Tuning a nanobody against the Arabidopsis protein At4g08455

The starting design is a 125-residue nanobody with no well-defined position on its target, the BTB/POZ domain-containing protein At4g08455 from Arabidopsis thaliana. Every structure and every shift in binding here is computed, not measured.

The target: MRCISCREEYLPRNAGTCKECYVEAGETEEELKREIDDLKAKVAFLRLSSSLDHGTSSTSRSFTDVVLIASEDNAGSPPIPAHKSVLVSRSPVFKAMLENEMEESLSGTIKISDVSYDALRTFVYYLYTAEACLDEQMACDLLVMSEKYQVKHLKSYCERFLVTKLSPDNSLMTYAFAHQHNAKHVLDAALSQIVENMDKLTKREEYMELVEKDPRLIVEIYEAYLSKQVNTAAGGTSTSKTS

The starting nanobody: EVQLVESGGGLVQPGGSLRLSCAASGFTFSKYAMYWVRQAPGKGLEWVSEITSYGSYTKYPDSVKGRFTISRDNAKNTLYLQMNSLRPEDTAVYYCAAGSYKVRGWPTSEYFDYRGQGTLVTVSS

This is the structural model for those sequences.
């Protein structure tokens, strides 16, 4: 009997992998486990989450040199202290803002009036840690922010999350959202759902909303639907026959 | 870098007219519904006008309907607001803004994706 890994002959019984290849695979697995643990330790070392814990401290020794403010309401949100060096290293937009002696660089305050406090706080946390707790709303909010501040890693993270939440019920407006923000992975997934459920979706209120607000998206959806119908017809599978 | 730069504000007498412009860059202007919003001194933001990405639909609150006209030129990446029959209560900083589509079934923010720095309009005798 031959080992499926090394092709060496060995005595029969429970064949497929010889003892030597099985032991070697186990050693390789342990080496990979050690490498993963080492990388996790390196990531834990590089994460800056402890720098954010000073956000509740009044000590002047936190070394933060800028604050971000989500100032959408009159009561104001708590300022989010941060480090210019972190913002600049993670975002080309913050780099341009803070290096060009704009008002934000001189005052040490960045007002972001088009975002909730929770979204801004989560966004800043991601810049320090590469982690974010997502739900559908947060993923949409952070995707928009990631595009605005050119944080590609976060945009990809949000896209993967949103694809997992896609359903026929939300596919039309998800398509519109993804098209607007150039979220290609979400766009393609949403378009596939729309095309597969076209007859049900044209009766929904969201369909009429898109016709009114952006009829070119409707044209693109119909063009994709027609292309699929032509390819299905050209594929020419025999129709199933009933009684 | 995304920029929305408003211009055309100034001092005008009641009953007068102004035309605001907003030059957009750094994003695909034609993919966005665009808005004018304003902030009077000591007050919150008030929605003033909306126009769809290709200009096929416009919307106004009752406070400005019939007096204000929003338009856009996607070839020039420019948004406009024609303001006629101006009143002292129209005094505000006027901002150009771009908004995301809302996804039903997902809670989404009502905040704008992008907003400019604003241009001051003062209506006073």
């Amino acid at each position: 009997m031959r080992c499926i890994s090394c092709r060496e002959e060995y005595l029969p019984r429970n064949a497929g992998t010889c003892k030597e290849c099985y032991v070697e695979a186990g050693e390789t697995e342990e080496e990979l486990k050690r490498e993963i643990d080492d990388l996790k330790a390196k990531v834990a070392f590089l994460r800056l989450s402890s720098s954010l814990d000073h956000g509740t401290s009044s000590t002047s020794r936190s070394f933060t040199d800028v604050v971000l403010i989500a100032s959408e309401d009159n009561a104001g949100s708590p300022p989010i202290p941060a480090h210019k060096s972190v913002l600049v290293s993670r975002s080309p937009v913050f780099k341009a803002m803070l290096e060009n002696e704009m008002e934000e660089s001189l005052s040490g305050t960045i007002k972001i009036s088009d975002v909730s406090y929770d979204a801004l706080r989560t966004f800043v946390y991601y810049l320090y840690t590469a982690e974010a707790c997502l739900d559908e709303q947060m993923a949409c909010d952070l995707l928009v922010m990631s595009e605005k501040y050119q944080v590609k890693h976060l945009k990809s993270y949000c896209e993967r999350f949103l694809v997992t939440k896609l359903s026929p019920d939300n596919s039309l407006m998800t398509y519109a959202f993804a098209h607007q923000h150039n979220a290609k992975h979400v766009l393609d997934a949403a378009l596939s759902q729309i095309v597969e459920n076209m007859d049900k979706l044209t009766k929904r209120e969201e369909y009429m909303e898109l016709v009114e607000k952006d009829p070119r998206l409707i044209v693109e959806i119909y063009e994709a639907y027609l292309s699929k119908q032509v390819n299905t017809a050209a594929g020419g599978t025999s129709t199933s026959k009933t009684s | 870098e995304v920029q929305l730069v408003e211009s055309g504000g100034g001092l005008v007498q009641p009953g007068g007219s102004l035309r605001l412009s907003c030059a957009a860059s750094g994003f695909t202007f034609s993919k966005y519904a665009m808005y004018w919003v304003r902030q009077a001194p000591g007050k919150g933001l008030e929605w003033v006008s909306e126009i769809t990405s290709y200009g096929s639909y416009t919307k106004y609150p009752d406070s400005v309907k019939g007096r204000f006209t929003i338009s856009r030129d996607n070839a020039k990446n420019t948004l406009y607001l024609q303001m006629n029959s101006l009143r002292p209560e129209d005094t505000a900083v006027y901002y150009c803004a771009a908004g995301s589509y809302k996804v039903r079934g997902w809670p989404t923010s009502e905040y704008f994706d992008y907003r400019g720095q604003g241009t001051l309009v003062t209506v006073s005798s």

Residues are numbered sequentially along each chain, not by an antibody scheme. Each variant is built on, and compared with, the best nanobody so far, called the baseline.

How would T to S at position 52, a CDR2 residue with no reliable contacts yet, change the interaction with the target?

Prediction: It would strengthen it greatly. S52 lies against the target's K213 and hydrogen bonds to its backbone. Serine keeps threonine's hydroxyl but drops the methyl, which may allow a closer approach. This becomes the baseline.

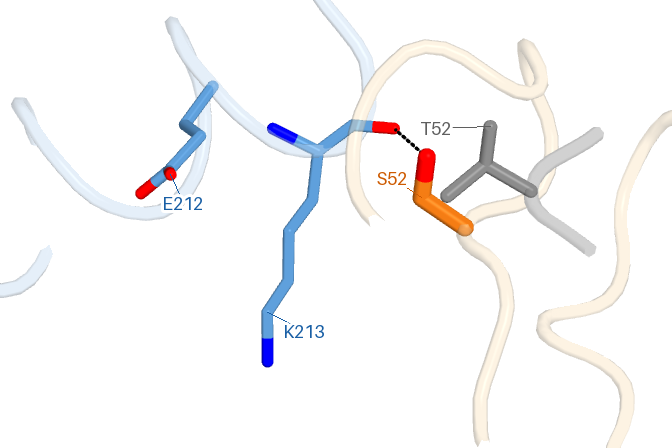
T to S at 52, with the old side chain gray, the new one orange and target E212 and K213 blue. The close-ups each come from a single predicted structure, whose polar contacts are dashed; the text counts only contacts that most of the models share.

Binder A33 grazes the target's Q180, and Y54 rests on its P215 and R216. Do A to W at 33 and Y to S at 54 tighten or loosen the modelled complex?

Prediction: They loosen it sharply, leaving no reliable placement. Tryptophan may be too bulky for position 33, though the two effects cannot be separated.

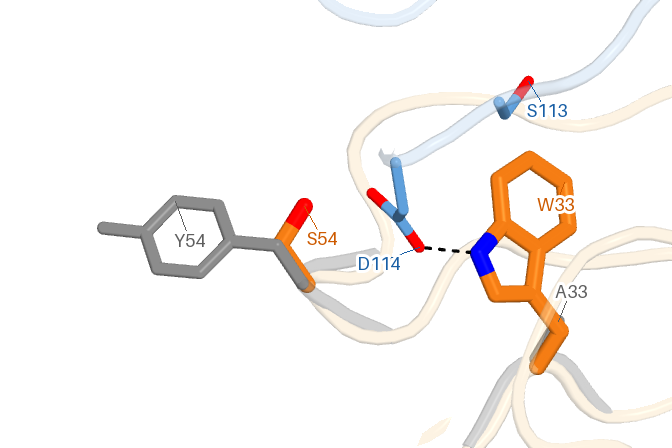
A to W at 33 and Y to S at 54, old binder overlaid on the new pose, with target S113 and D114.

The next variant combines Y to S at 54, Y to F at 101 and Y to W at 111. In CDR3, Y101 contacts target M173, A176 and Q180 and hydrogen bonds to D214, while Y111 meets target E72 and S116. Is this a stronger or weaker candidate?

Prediction: Far weaker, it seems, with no settled pose. Phenylalanine lacks the hydroxyl for the bond to target D214, one plausible contributor.

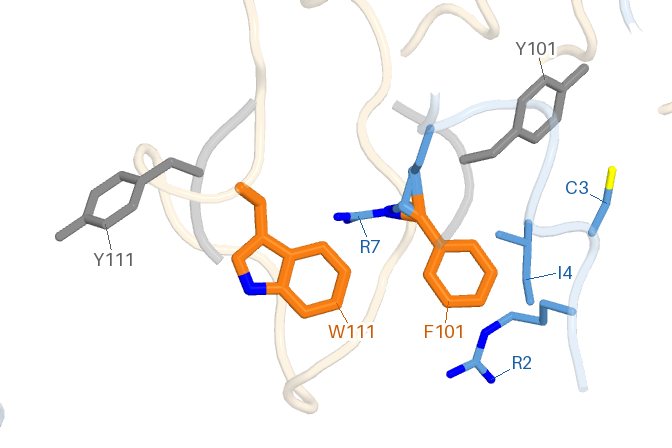
Y to F at 101 and Y to W at 111, overlaid on the new pose, with target R2, C3, I4 and R7.

Binder D113 sits against target V144. What is the verdict on D to Q at 113 plus Y to S at 54: tighter, looser or the same?

Prediction: Probably looser. Q113 only brushes target D114, V144 and H181, and S54 hardly reaches target R216. Binder S100 and V103 gain contacts, but Y32 loses its hydrogen bond to target H181 and Y114 leaves target K148. The losses may outweigh the gains.

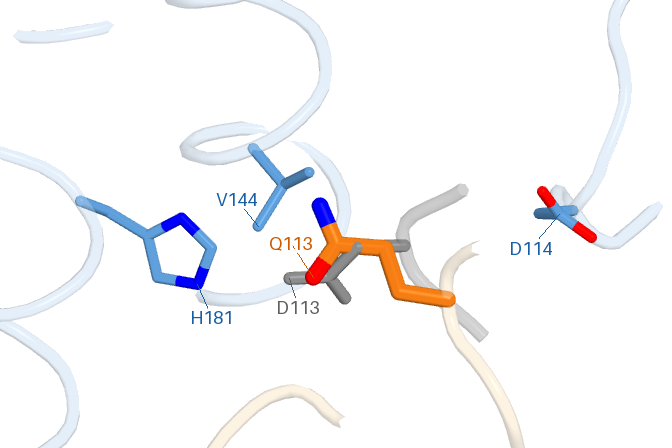
D to Q at 113, with target D114, V144 and H181.

Binder K102 skims target M173, and R104 forms a salt bridge with target E206. How would K to R at 102, R to K at 104 and Y to S at 54 affect the interaction?

Prediction: They would probably weaken it. The placement turns uncertain, so no contacts explain why, and both positive charges are still present.

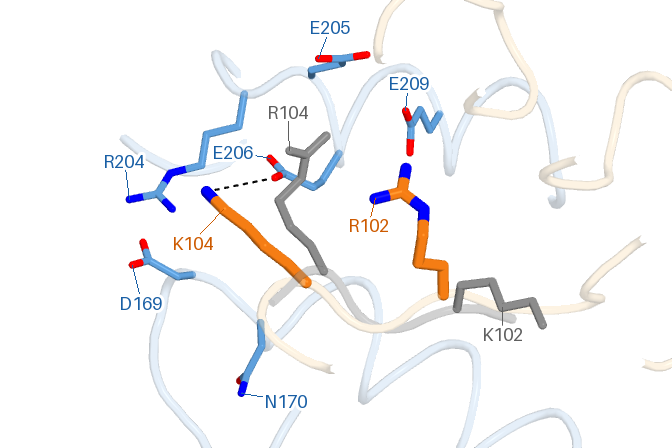
R to K at 104 and K to R at 102, with target D169, N170, E206 and E209.

At those same positions, do Y to S at 54, K to R at 102 and R to P at 104 tighten or loosen the complex?

Prediction: They probably loosen it. P104 rests on target M173, while R102 and S54 make only glancing contacts. Giving up the salt bridge may be part of the cost.

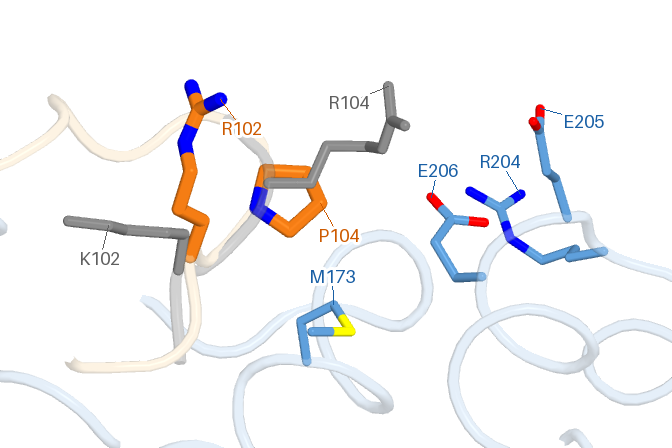
R to P at 104 and K to R at 102, with target M173, R204, E205 and E206.

Binder V103 touches target N170 and M173, and W106 lies on target E136, C140, L162 and K165. Do V to P at 103, W to F at 106 and Y to S at 54 make a stronger or weaker candidate?

Prediction: Slightly stronger, it seems. The loop positions roughly trade places: P103 meets target C140, and F106 covers target M173, E206, E209, L210 and K213. S54 makes little contact. Proline may steady this arrangement, though no change is isolated. All three enter the baseline.

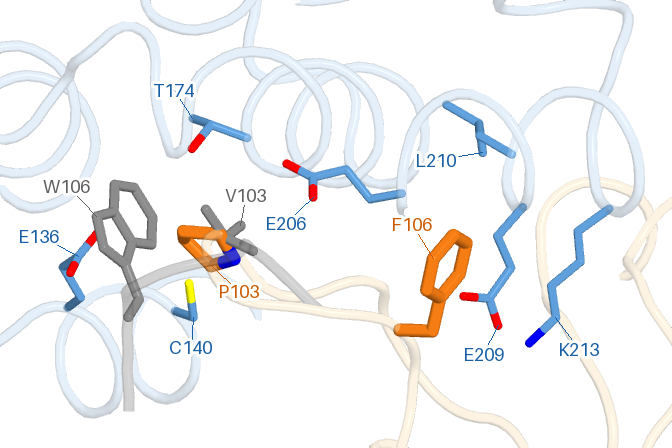
W to F at 106 and V to P at 103, overlaid on the new pose, with target C140, E209, L210 and K213.

Binder G99 hydrogen bonds through its backbone to target Q180. Is binding tighter, looser or the same with G to K at 99, alongside the reversals P to V at 103 and F to W at 106?

Prediction: Much looser, with no dependable pose. The reversals undo parts of only a slight gain, so suspicion falls on lysine crowding a close backbone contact.

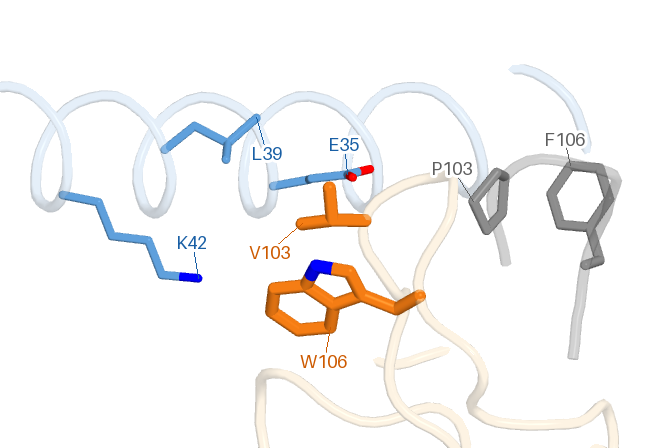
P to V at 103 and F to W at 106, overlaid on the new pose, with target E35, L39 and K42.

Binder S53 hydrogen bonds to target D214 and R216. Binder S54 touches lightly, F106 broadly, and P107 has no lasting partner. What would S to Q at 53, S to D at 54, F to S at 106 and P to G at 107 do to the interaction?

Prediction: They would weaken it. Q53 leans on target D214 without a hydrogen bond, and the other new residues touch little or nothing. Binder S52 loses its bond to target K213, and K102 its salt bridge to target D141. Glycine may leave the loop too flexible.

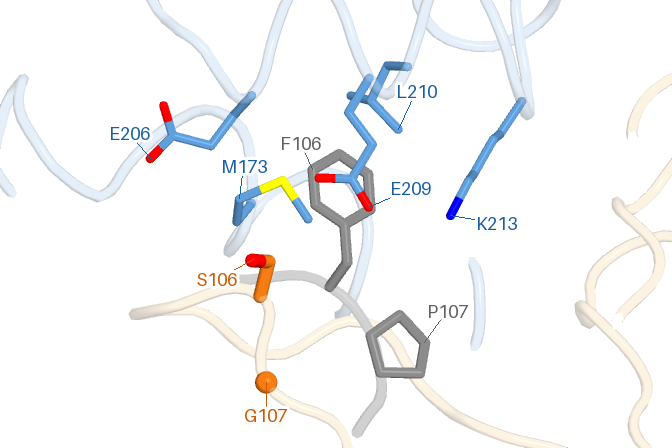
F to S at 106 and P to G at 107, with target M173, E209, L210 and K213.

Binder G105 just reaches target M173. Does G to P at position 105 tighten or loosen the complex?

Prediction: It loosens it severely, and the nanobody has no clear seat. The loop likely needs backbone angles that glycine allows and proline's ring forbids.

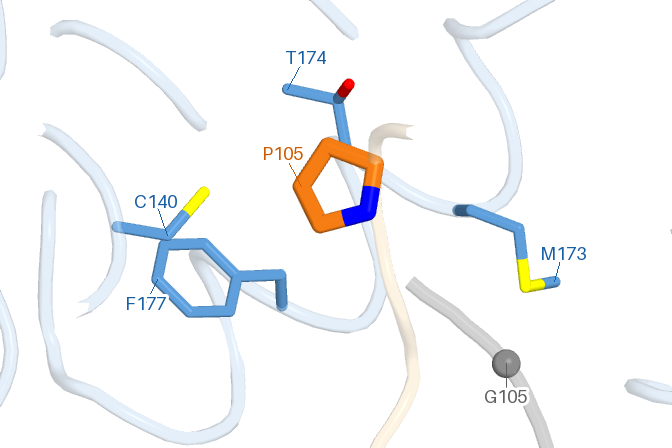
G to P at 105, overlaid on the new pose, with target C140, M173, T174 and F177.

Now take S to Q at 53, K to R at 102, F to S at 106 and S to K at 109. In the baseline, S53 bonds to target D214 and R216, K102 pairs with target D141, F106 covers the patch around target L210, and S109 is free. Stronger candidate or weaker?

Prediction: Stronger, it seems. Q53 both contacts and hydrogen bonds to target D214, and R102 keeps the salt bridge while reaching target C140. S106 and K109 hold nothing steadily, and S52 loses its hydrogen bond. However, binder Y101, R104 and P107 gain contacts with target L217, E136 and M173 respectively, which may offset the missing ring. All four changes join the baseline.

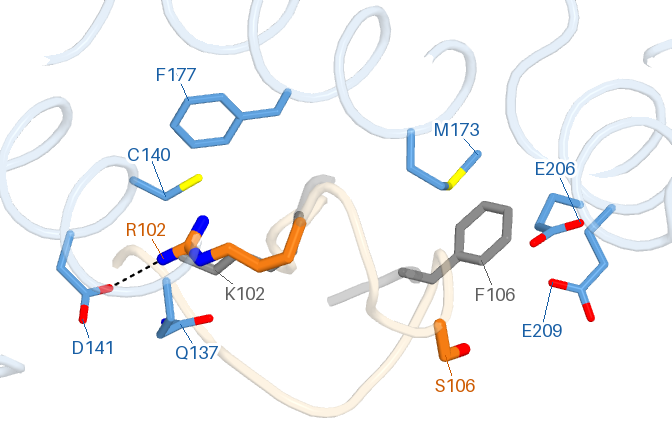
K to R at 102 and F to S at 106, with target C140, D141, M173 and E209.

How would Q to K at position 53, replacing that partner of target D214, alter the interaction?

Prediction: It would weaken it greatly, leaving no trustworthy pose. Lysine looks like a match for aspartate, but the site may need a neutral hydrogen bond donor, perhaps because the target's positive R216 is nearby.

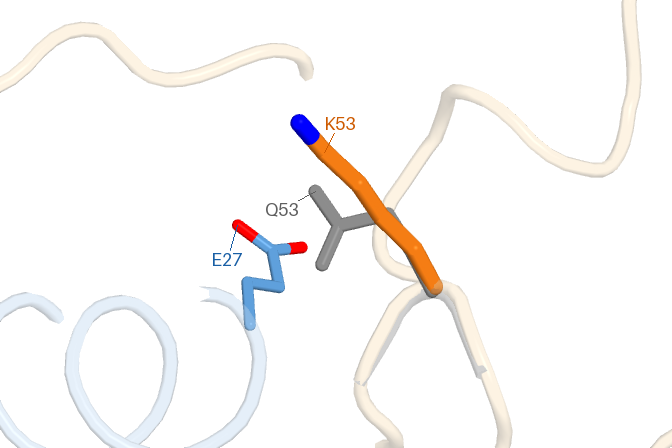
Q to K at 53, overlaid on the new pose, with target E27.

Binder G105 still skims target M173, and P107 now rests on target M173 and E209. Do G to P at 105 and P to G at 107 tighten or loosen the complex?

Prediction: They loosen it. P105 grazes target Q137 and G107 has no stable contact. The binder's N-terminus picks up target V93 and K148, but P103 leaves target C140 and R104 loses a salt bridge to target E136. Moving the proline probably reshapes the loop.

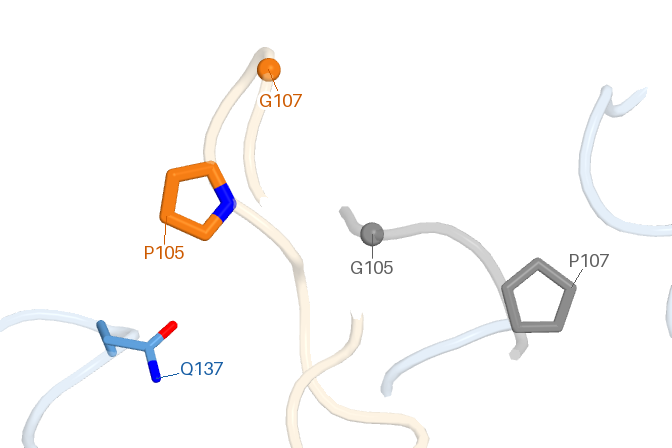
P to G at 107 and G to P at 105, overlaid on the new pose, with target Q137.

Binder R104 pairs with target E136 and touches N170, while binder E110 has no regular partner. Do R to F at 104 and E to Q at 110 give a stronger or weaker candidate?

Prediction: Neither; it seems about equivalent. F104 lies on target E136, L162 and N170, and Q110 stays free. Binder P103 and V2 gain contacts as P107 and T108 lose theirs, apparently an even trade. The baseline stands.

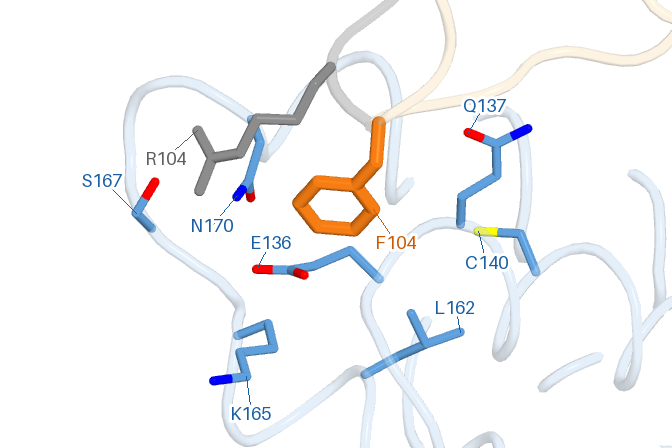
R to F at 104, with target E136, L162 and N170.

Binder S54 now lacks any lasting contact. What is the verdict on S to D at 54 with R to F at 104?

Prediction: About the same, so neither is kept. D54 brushes target P215, and F104 meets target E136, L162, K165 and N170. Again, ring packing seems to make up for the salt bridge.

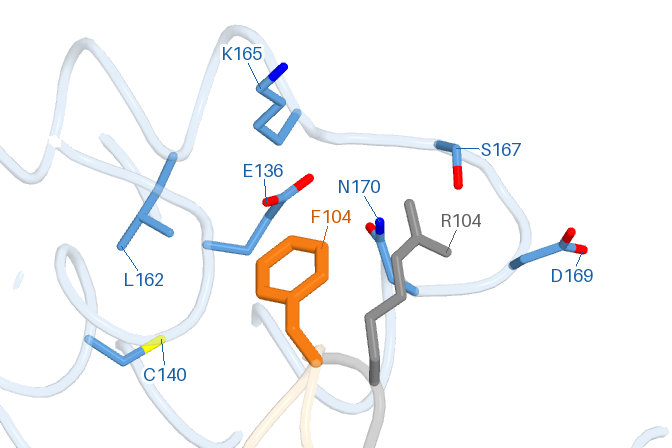
R to F at 104, with target E136, L162, K165 and N170.

The best design is the variant that adds Q53, R102, S106 and K109 to the earlier S52, S54 and P103. It is predicted to bind far better than the start, with moderate confidence in its interface.

Its sequence: EVQLVESGGGLVQPGGSLRLSCAASGFTFSKYAMYWVRQAPGKGLEWVSEISQSGSYTKYPDSVKGRFTISRDNAKNTLYLQMNSLRPEDTAVYYCAAGSYRPRGSPTKEYFDYRGQGTLVTVSS

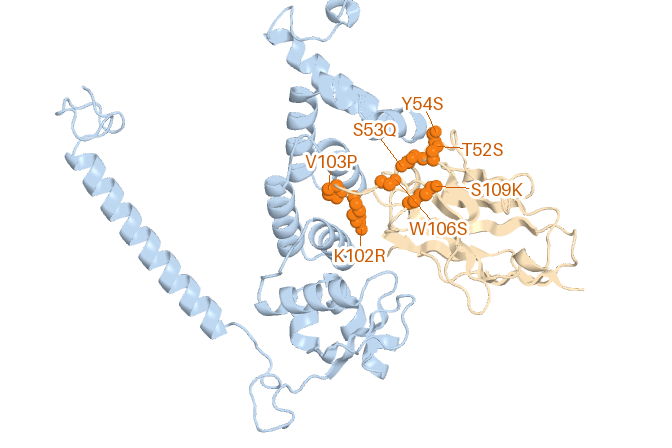
The final complex, target pale blue and binder pale orange, with side chains that differ from the start as orange spheres.

The predictions favor an interface carried by CDR3 and supported by CDR2. Binder Y101 is central, with its ring among target M173, A176, F177, L210 and L217 and hydrogen bonds to target Q180 and D214. Beside it, the favored loop has arginine at 102 for target D141 and proline at 103 against target C140, though neither is tested alone. Position 104 accepts arginine or phenylalanine, and 106 need not be aromatic.

In CDR2, the predictions favor a small serine at 52 beside target K213, which also pairs with binder E50, and a neutral hydrogen bond donor at 53 for target D214. They argue most directly against lysine at 53 and proline at 105. More tentatively, they discourage bulk at 33 or 99 and the loss of binder Y101, P107 or D113.